# Redesigning a minibinder against a putative SegE-like endonuclease

The target is a putative endonuclease SegE-like GIY-YIG domain-containing protein from Acetobacteraceae.

Target sequence: MYEVGHWQSPYTEDQINSSAGFTYLITHRESGVMYVGKKFTQSIRRKPVKGKVRKRKEVSRSNWLTYTSSSKYVNEGISKFGKNAFEFEILNIYSSRAETNYGELEEQVRRDVLRARDSEGNFQYCNLNIMCRFYRDKAKP

Starting binder: MEEEEEARRRGVSPETLLRRLQRILEDFEEEIERRKEKGEDDEEDREHDEQIYQILMRMLEEVMRQ

Backbone model:
Amino acid sequence: MYEVGHWQSPYTEDQINSSAGFTYLITHRESGVMYVGKKFTQSIRRKPVKGKVRKRKEVSRSNWLTYTSSSKYVNEGISKFGKNAFEFEILNIYSSRAETNYGELEEQVRRDVLRARDSEGNFQYCNLNIMCRFYRDKAKP
Amino acid sequence: MEEEEEARRRGVSPETLLRRLQRILEDFEEEIERRKEKGEDDEEDREHDEQIYQILMRMLEEVMRQ
Repeated sequence: MYEVGHWQSPYTEDQINSSAGFTYLITHRESGVMYVGKKFTQSIRRKPVKGKVRKRKEVSRSNWLTYTSSSKYVNEGISKFGKNAFEFEILNIYSSRAETNYGELEEQVRRDVLRARDSEGNFQYCNLNIMCRFYRDKAKP
Repeated sequence: MEEEEEARRRGVSPETLLRRLQRILEDFEEEIERRKEKGEDDEEDREHDEQIYQILMRMLEEVMRQ
């Protein structure tokens, strides 16, 4: 295991930078509540090319090294309790954006992030949706 | 045997994963139909839905191979 910024990772920084993205697990240390997400390691921008109709694709490194989460719950928790209240773990790296999306969905389904509960009946994950199509609120009768 | 035991240790058996995938596919098909009935179906949504469908079918194929 490597420490890469705030990430605990089975991969080196060079391996992550060479990937297209990774899946991750964030854990609030005290409560044990978790979040599963993904992060692309590259930013893709389409820029106009002088004298051409078609835009040019520009690729640069994303902010993955300093990135924490898209989760409102996690980000509010960081604001209240500090970043050290959470553990940040890289699960897997992927060779394409499509594979990264596959990996995120696989992890979220395998862990049942919208429904999984602990022995006290509390949600184990703070994920509120899967791919903006499956929502925790709709899963309740 | 070791693979099945490891999956149980991670809290997921192949049978459980299959059941979860089938449930998700059912929910997904219902959501797509709901949006079509309400006229909320545009091209970006169709492209996004196609990506999700391909991922779910790939996961289903992987589980059935086990």

All structures here are computed rather than measured, so every effect on binding is a prediction.

## Step 1: R10G/M59L

Problem: Does R10G/M59L leave predicted binding intact?

Solution: Yes, and it improves it, so this design replaces the starting binder as the reference, the design each new variant is built on and compared with. In the binder's loop, Arg10 has no steady contact, while Gly10 grazes target Arg110 and Arg111. In helix 3, Leu59 keeps methionine's packing against target Tyr102 and Glu106 but gives up Leu105 and Val109. Binder Leu21 also loosens from Val109. These contacts do not explain the gain, though removing a positive charge near target arginines may help.

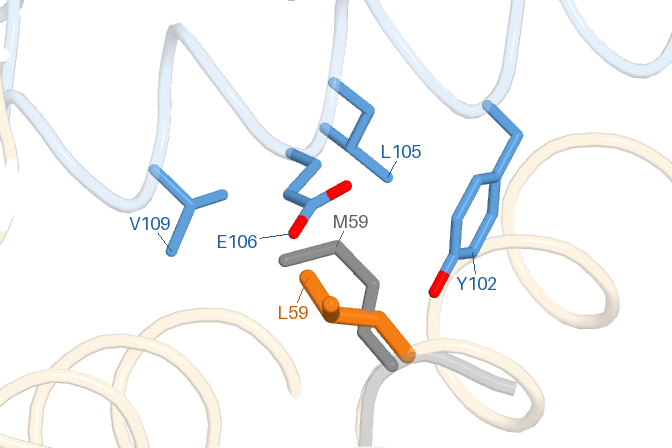
M59L beside target Tyr102, Leu105, Glu106 and Val109, with the old side chain gray, the new one orange and target residues blue. Here and below, any dashes link polar atoms that lie close in one sampled model; the text goes by what most predictions agree on, which may be fewer bonds.

## Step 2: D27Q/I55V/R58F

Problem: Should I prioritize D27Q/I55V/R58F when choosing which binders to make?

Solution: No, predicted binding falls sharply, and no reliable complex emerges. In the reference, binder Ile55 rests against target Asn101, Tyr102, Leu105 and Met131, and binder Arg58 forms a salt bridge with Glu99. Valine may underfill the first site, and phenylalanine cannot supply the charge at the second. Binder Asp27 has no stable contact to lose.

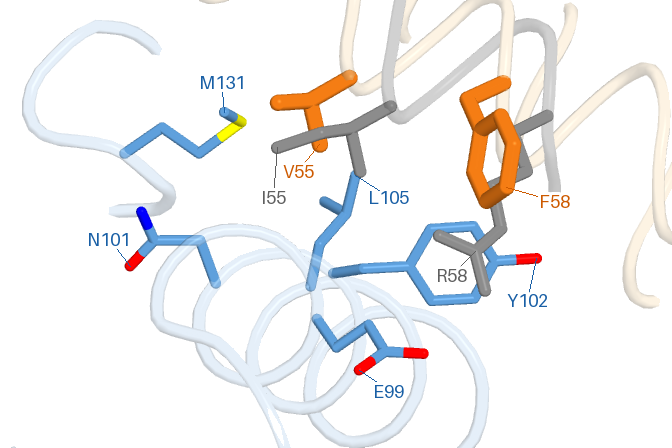
I55V and R58F near target Glu99, Asn101, Tyr102, Leu105 and Met131.

## Step 3: L17S/R20F

Problem: If L17S/R20F were made, would binding suffer?

Solution: Yes, severely, according to the prediction, which cannot place the binder with confidence. In helix 2 of the reference, Leu17 lies against target Val109 and Arg110, while Arg20 hydrogen-bonds to the Arg110 backbone and pairs with Asp112. Serine offers little nonpolar surface and phenylalanine can make neither polar interaction, so both are plausible causes.

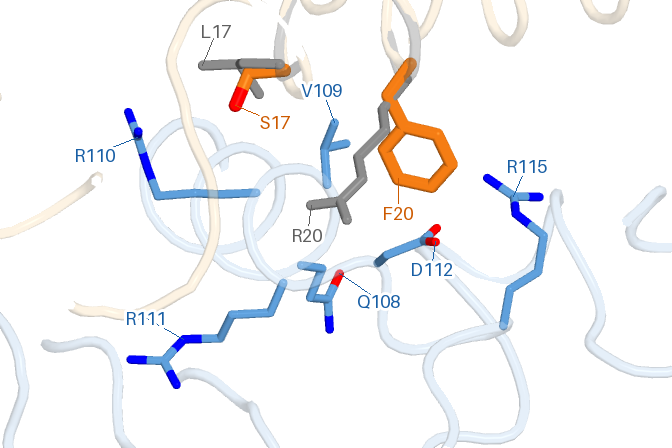
L17S and R20F laid onto the earlier pose, near target Val109, Arg110 and Asp112.

## Step 4: L17M/L21I/D49E

Problem: Would you expect L17M/L21I/D49E to loosen the binder's hold?

Solution: Yes, the predicted hold loosens, and the pose becomes uncertain. The substitutions preserve chemical character but alter shape where binder Leu17 and Leu21 meet target Val109 and where binder Asp49 pairs with target Arg133. Side-chain length and branching may therefore matter at one or more of these sites.

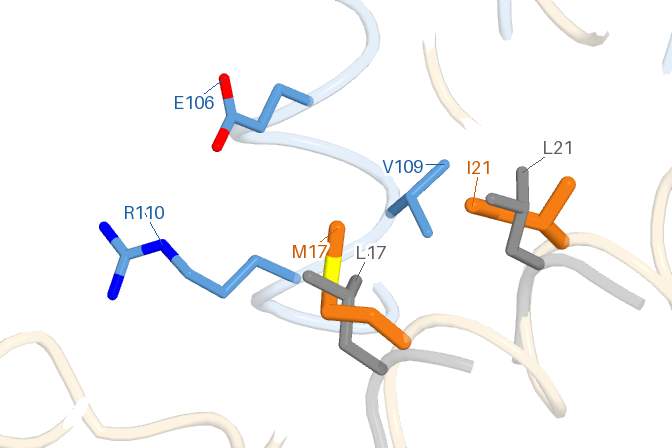
L17M and L21I near target Glu106, Val109 and Arg110.

## Step 5: L17I/R23N/I24A

Problem: What does L17I/R23N/I24A do to the strength of the complex?

Solution: It is predicted to weaken it greatly, leaving no trustworthy pose. Binder Ile24 spans target Val109 and Phe134, a hydrophobic surface that alanine is probably too small to cover. The binder also changes shape at position 17 and loses Arg23, which touches target Arg115 and hydrogen-bonds to the Pro141 backbone. Their separate effects are unknown.

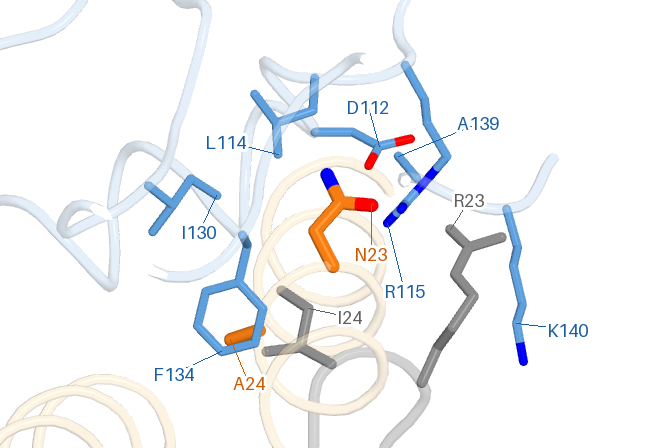
R23N and I24A laid onto the earlier pose, near target Asp112, Arg115 and Phe134.

## Step 6: L59Y/E62T

Problem: What happens to affinity when L59Y/E62T is introduced?

Solution: Predicted affinity holds about steady, and the reference stays. Binder Tyr59 reaches target Leu105 and Val109 as well as Tyr102 and Glu106, and Thr62 hydrogen-bonds to Tyr102, which Glu62 only brushes. Binder Arg20 and Leu21 gain contact with Val109, but Ile55 loses Asn101 and Met131. An aromatic ring seems to fit, with gains and losses perhaps cancelling.

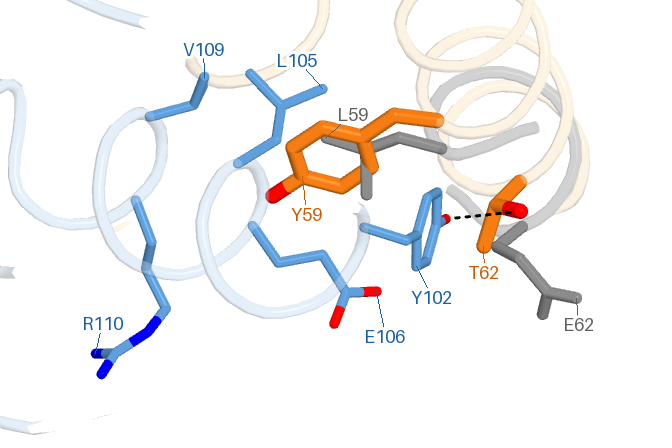
L59Y and E62T near target Tyr102, Leu105, Glu106 and Val109.

## Step 7: D45E/D49S/L59A

Problem: Does D45E/D49S/L59A leave predicted binding intact?

Solution: No, it impairs it badly, and the binder finds no convincing placement. Binder Asp45 and Asp49 both form salt bridges with target Arg133; this variant lengthens one acid and removes the other. Alanine at binder position 59 also strips away most of the side chain lying against target Tyr102 and Glu106. Either loss could be responsible.

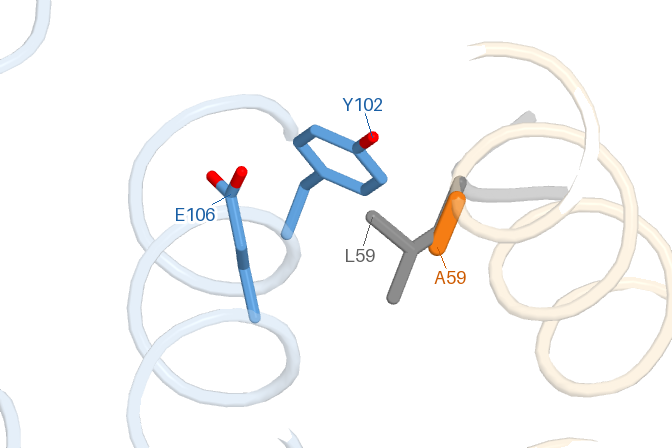
L59A beside target Tyr102 and Glu106.

## Step 8: L17M/D49K/I52P

Problem: Should I prioritize L17M/D49K/I52P?

Solution: No, predicted binding falls, with no dependable pose. Binder Ile52 nestles among target Met131, Arg133 and Phe134, and proline there is likely to distort helix 3. Binder Lys49 puts a positive charge where an acid paired with Arg133. Met17 again accompanies a loss, but its own effect is not isolated.

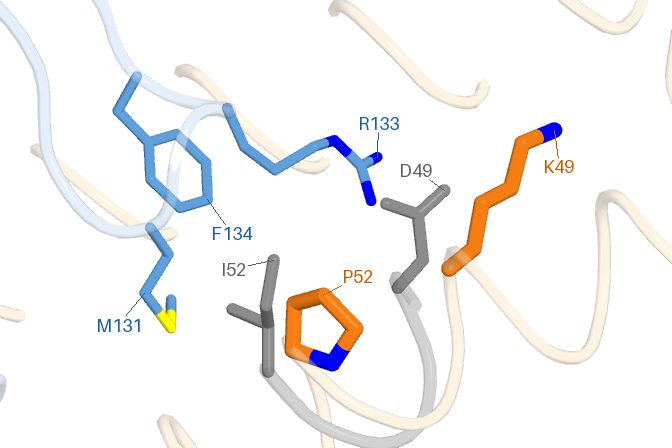
I52P and D49K near target Met131, Arg133 and Phe134.

## Step 9: I24L/F28L

Problem: If I24L/F28L were made, would binding suffer?

Solution: No, predicted binding improves greatly, and this becomes the reference. Both helix 2 leucines keep contact with target Phe134, although position 24 lets go of Val109 in this model. Elsewhere, binder Asp27 now meets Phe134, His48 settles against Met131, and Arg20 adds a hydrogen bond to the Val109 backbone. The two leucines may together fit around the Phe134 ring better, letting neighboring residues close in.

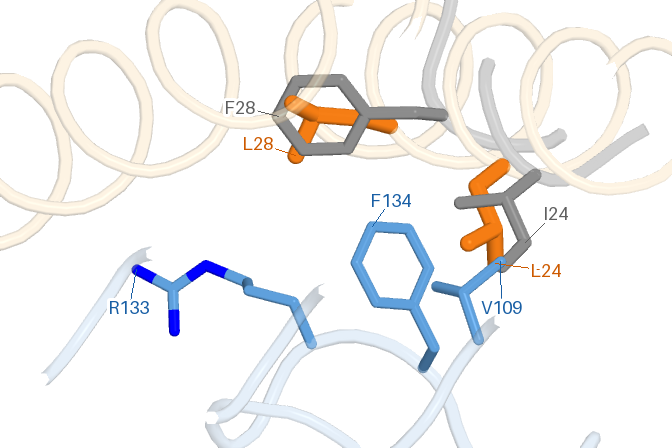
I24L and F28L near target Val109, Arg133 and Phe134.

## Step 10: R23S/Q51H

Problem: Would you expect R23S/Q51H to loosen the hold?

Solution: Yes, it loosens in the prediction. Binder Arg23 sits near the like charge of target Arg115 but also forms a salt bridge with Asp137, and serine contacts neither. His51 loses glutamine's light touch on target Asn101 and Met131. Binder Leu56 gains Phe134, but Asp45 loses its bridge to Arg133, and His48 its packing on Met131 and Arg133. Those losses may outweigh any relief from repulsion.

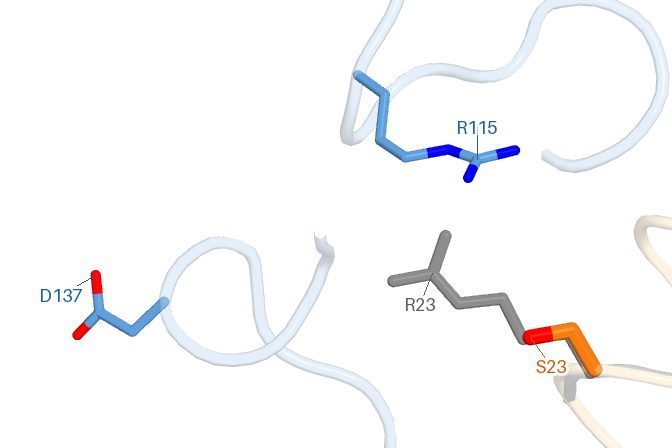
R23S near target Arg115 and Asp137.

## Step 11: V12P/K36R/I55M

Problem: What does V12P/K36R/I55M do to the strength of the complex?

Solution: It strengthens the modeled complex, and all three substitutions enter the reference. Binder Pro12 touches target Arg110 as valine did, position 36 stays clear of the target, and Met55 meets the same residues as isoleucine. Binder Leu59 gains Val109 and a backbone hydrogen bond to Tyr102, while Leu17 loses Val109. Flexible methionine may let helix 3 seat better, but no single substitution can be credited.

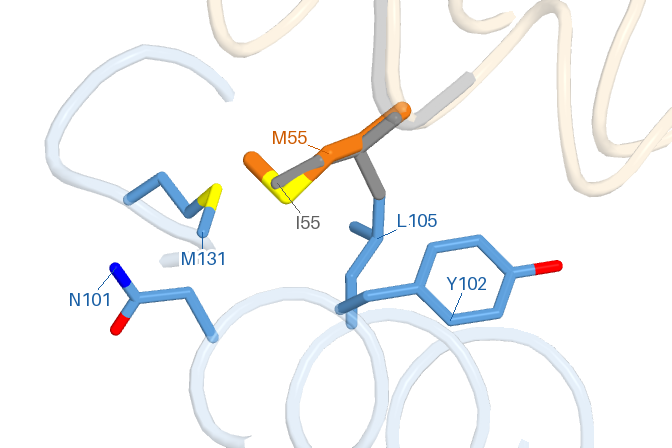
I55M among target Asn101, Tyr102, Leu105 and Met131.

## Step 12: L17Y/H48I

Problem: What happens to affinity when L17Y/H48I is introduced?

Solution: Predicted affinity falls. Binder Tyr17 adds contact with target Val109, but Ile48 cannot make histidine's hydrogen bond to the Met131 backbone. Binder Arg20 and Leu59 also lose their hydrogen bonds to Val109 and Tyr102, respectively. New contacts, including a salt bridge from binder Glu31 to target Lys138, apparently do not compensate.

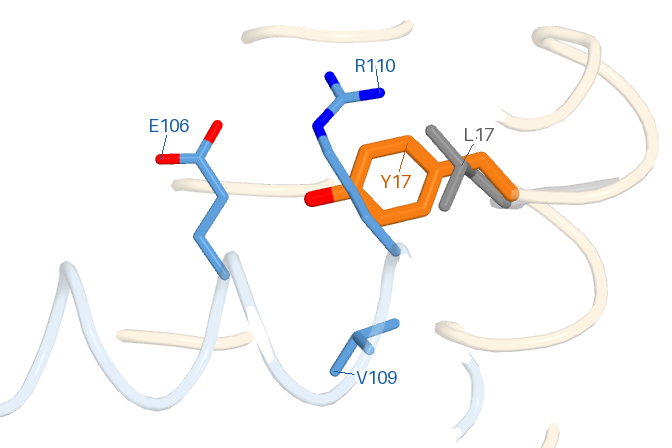
L17Y near target Glu106, Val109 and Arg110.

## Step 13: E2T/R9T

Problem: Does E2T/R9T leave predicted binding intact?

Solution: Yes, essentially untouched, and the reference is kept. Both positions lie in the binder's helix 1 and make no lasting contact with the target before or after, which probably explains the tolerance.

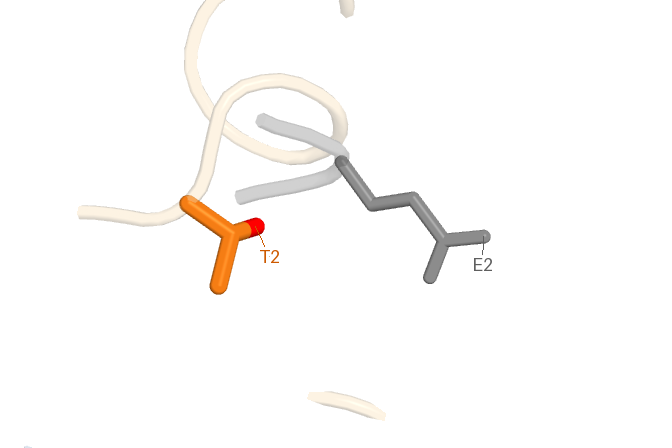
E2T with the old binder laid onto the new pose and no target residue close enough to draw.

## Step 14: P12T/D27A

Problem: Should I prioritize P12T/D27A?

Solution: There is no particular reason to, since predicted binding is about unchanged. Binder Thr12 only skims target Arg110, Ala27 touches Phe134 as aspartate did, and Met55 slips off Met131. Neither the proline ring nor the acid appears essential, and the reference stands.

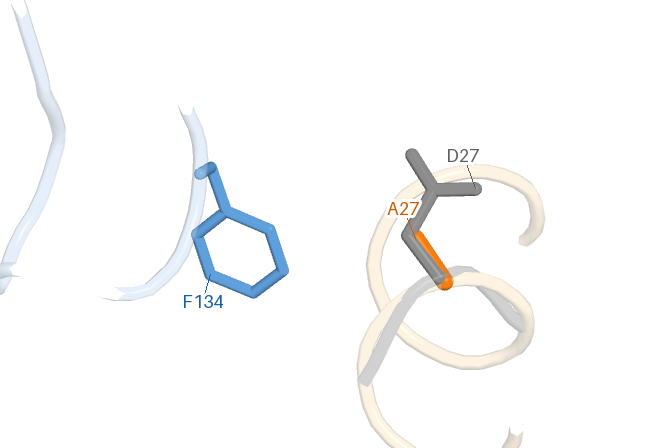
D27A beside target Phe134.

## Step 15: L24V/R35W/H48D

Problem: If L24V/R35W/H48D were made, would binding suffer?

Solution: Yes, heavily in the prediction, and the pose is unresolved. In the current reference model, binder Leu24 touches both target Val109 and Phe134; valine, like alanine earlier, may be too short. Trp35 replaces a like charge near target Arg133 with a bulky ring, and Asp48 removes the histidine that bonds to the Met131 backbone. Any of these could contribute.

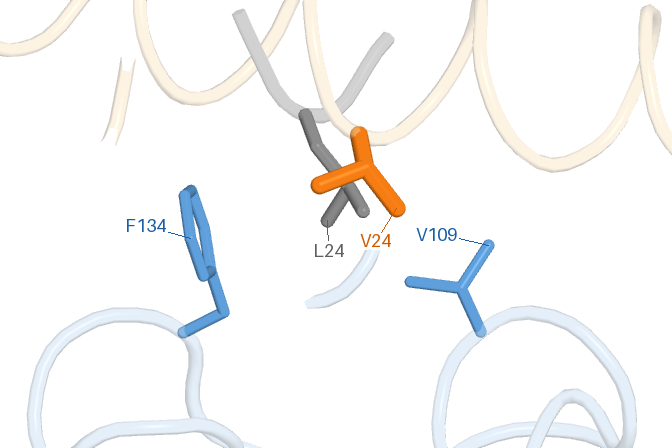
L24V near target Val109 and Phe134.

## Step 16: E3D/R35L/R58Q

Problem: Would you expect E3D/R35L/R58Q to loosen the hold?

Solution: Yes, the computed hold is weaker. Binder Gln58 still leans on target Tyr102 but loses the salt bridge to Glu99. Leu35 removes a like charge near target Arg133, yet binder Asp45 and His48 lose their contacts with that arginine. Position 3 stays off the interface, and packing shifts elsewhere are mixed. The lost salt bridges are a likely cause.

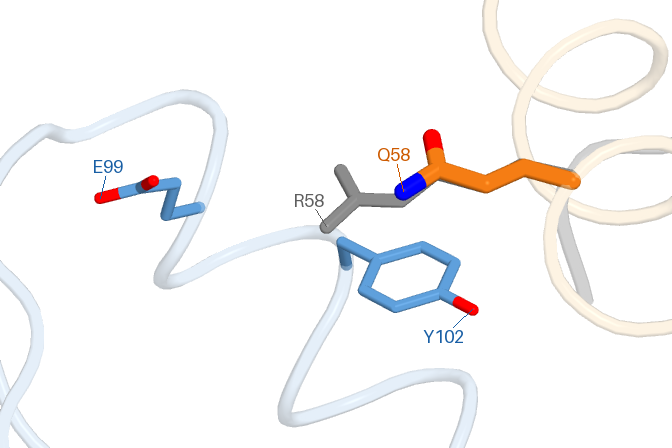
R58Q near target Glu99 and Tyr102.

## Step 17: R20H/H48F/L59M

Problem: What does R20H/H48F/L59M do to the strength of the complex?

Solution: It weakens the predicted complex. Binder His20 keeps the hydrogen bond to the target's Val109 backbone but loses the one to Arg110 and the salt bridge with Asp112. Phe48 lies against target Met131 and Arg133 without a hydrogen bond, and Met59 adds Leu105, while binder Met55 loses Asn101. Extra packing seems a poor trade for these polar interactions.

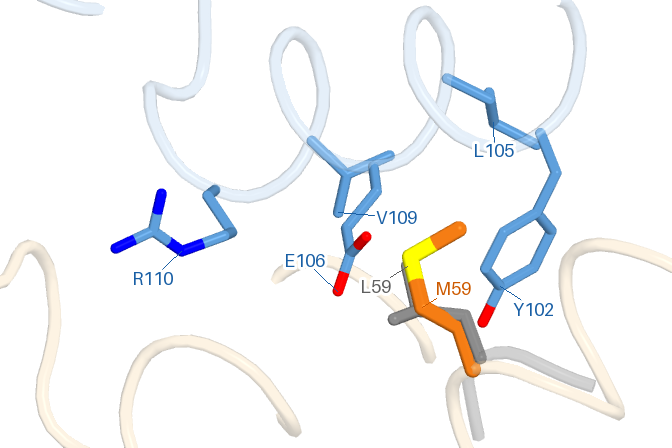
L59M near target Tyr102, Leu105, Glu106 and Val109.

## Step 18: L17R/H48E/I52W

Problem: What happens to affinity when L17R/H48E/I52W is introduced?

Solution: Predicted affinity drops steeply, and no credible pose remains. Binder Arg17 brings a positive charge toward target Arg110, Glu48 removes histidine's hydrogen-bond donor, and Trp52 may be too large for isoleucine's place among target Met131, Arg133 and Phe134. Without a reliable structure, these remain hypotheses.

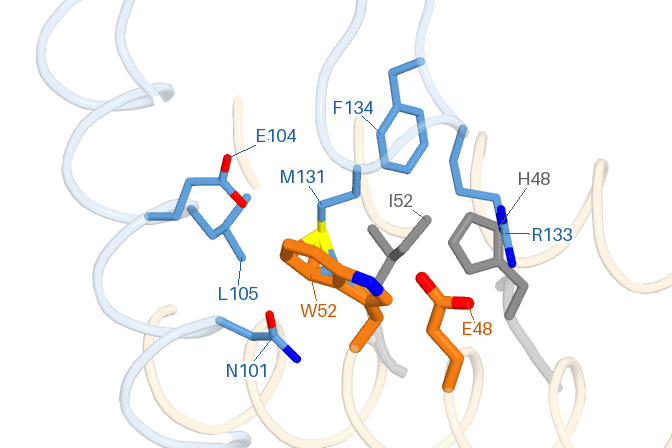
I52W and H48E near target Met131, Arg133 and Phe134.

## The resulting design

The best design comes from step 11 and carries R10G/V12P/I24L/F28L/K36R/I55M/M59L. Its predicted binding is far better than the starting binder's, and its interface is modeled with confidence.

Final binder: MEEEEEARRGGPSPETLLRRLQRLLEDLEEEIERRREKGEDDEEDREHDEQIYQMLMRLLEEVMRQ

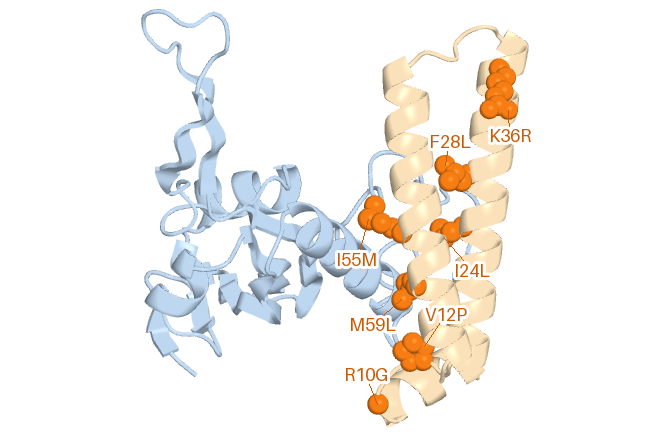
The final complex, with the target pale blue, the binder pale orange and side chains that differ from the start as orange spheres.

## What this target wants from a binder

The predictions favor medium-sized hydrophobic side chains along binder helices 2 and 3. Leucines at 24 and 28 against target Phe134 give the largest gain as a pair, with Ile52 alongside. Binder Leu17 and Leu21 cover target Arg110 and Val109, while Met55, Leu56 and Leu59 cover the helix bearing Tyr102 and Leu105.

Around this core, the models favor keeping polar partners: binder Arg20 for target Asp112 and the nearby backbone, His48 for the Met131 backbone, Asp45 and Asp49 for Arg133, and Arg58 for Glu99. Binder positions 2, 9, 12, 27 and 62 tolerate the changes in the neutral variants, as does 59 with tyrosine.

The predictions disfavor shrinking binder positions 24, 55 or 59, placing proline or tryptophan at 52, and replacing Leu17 or the polar partners. Removing Arg23 or Arg35, despite nearby like charges, brings no predicted gain in any variant tried. Because substitutions always come in groups, these preferences are inferences, best supported where a position is changed repeatedly.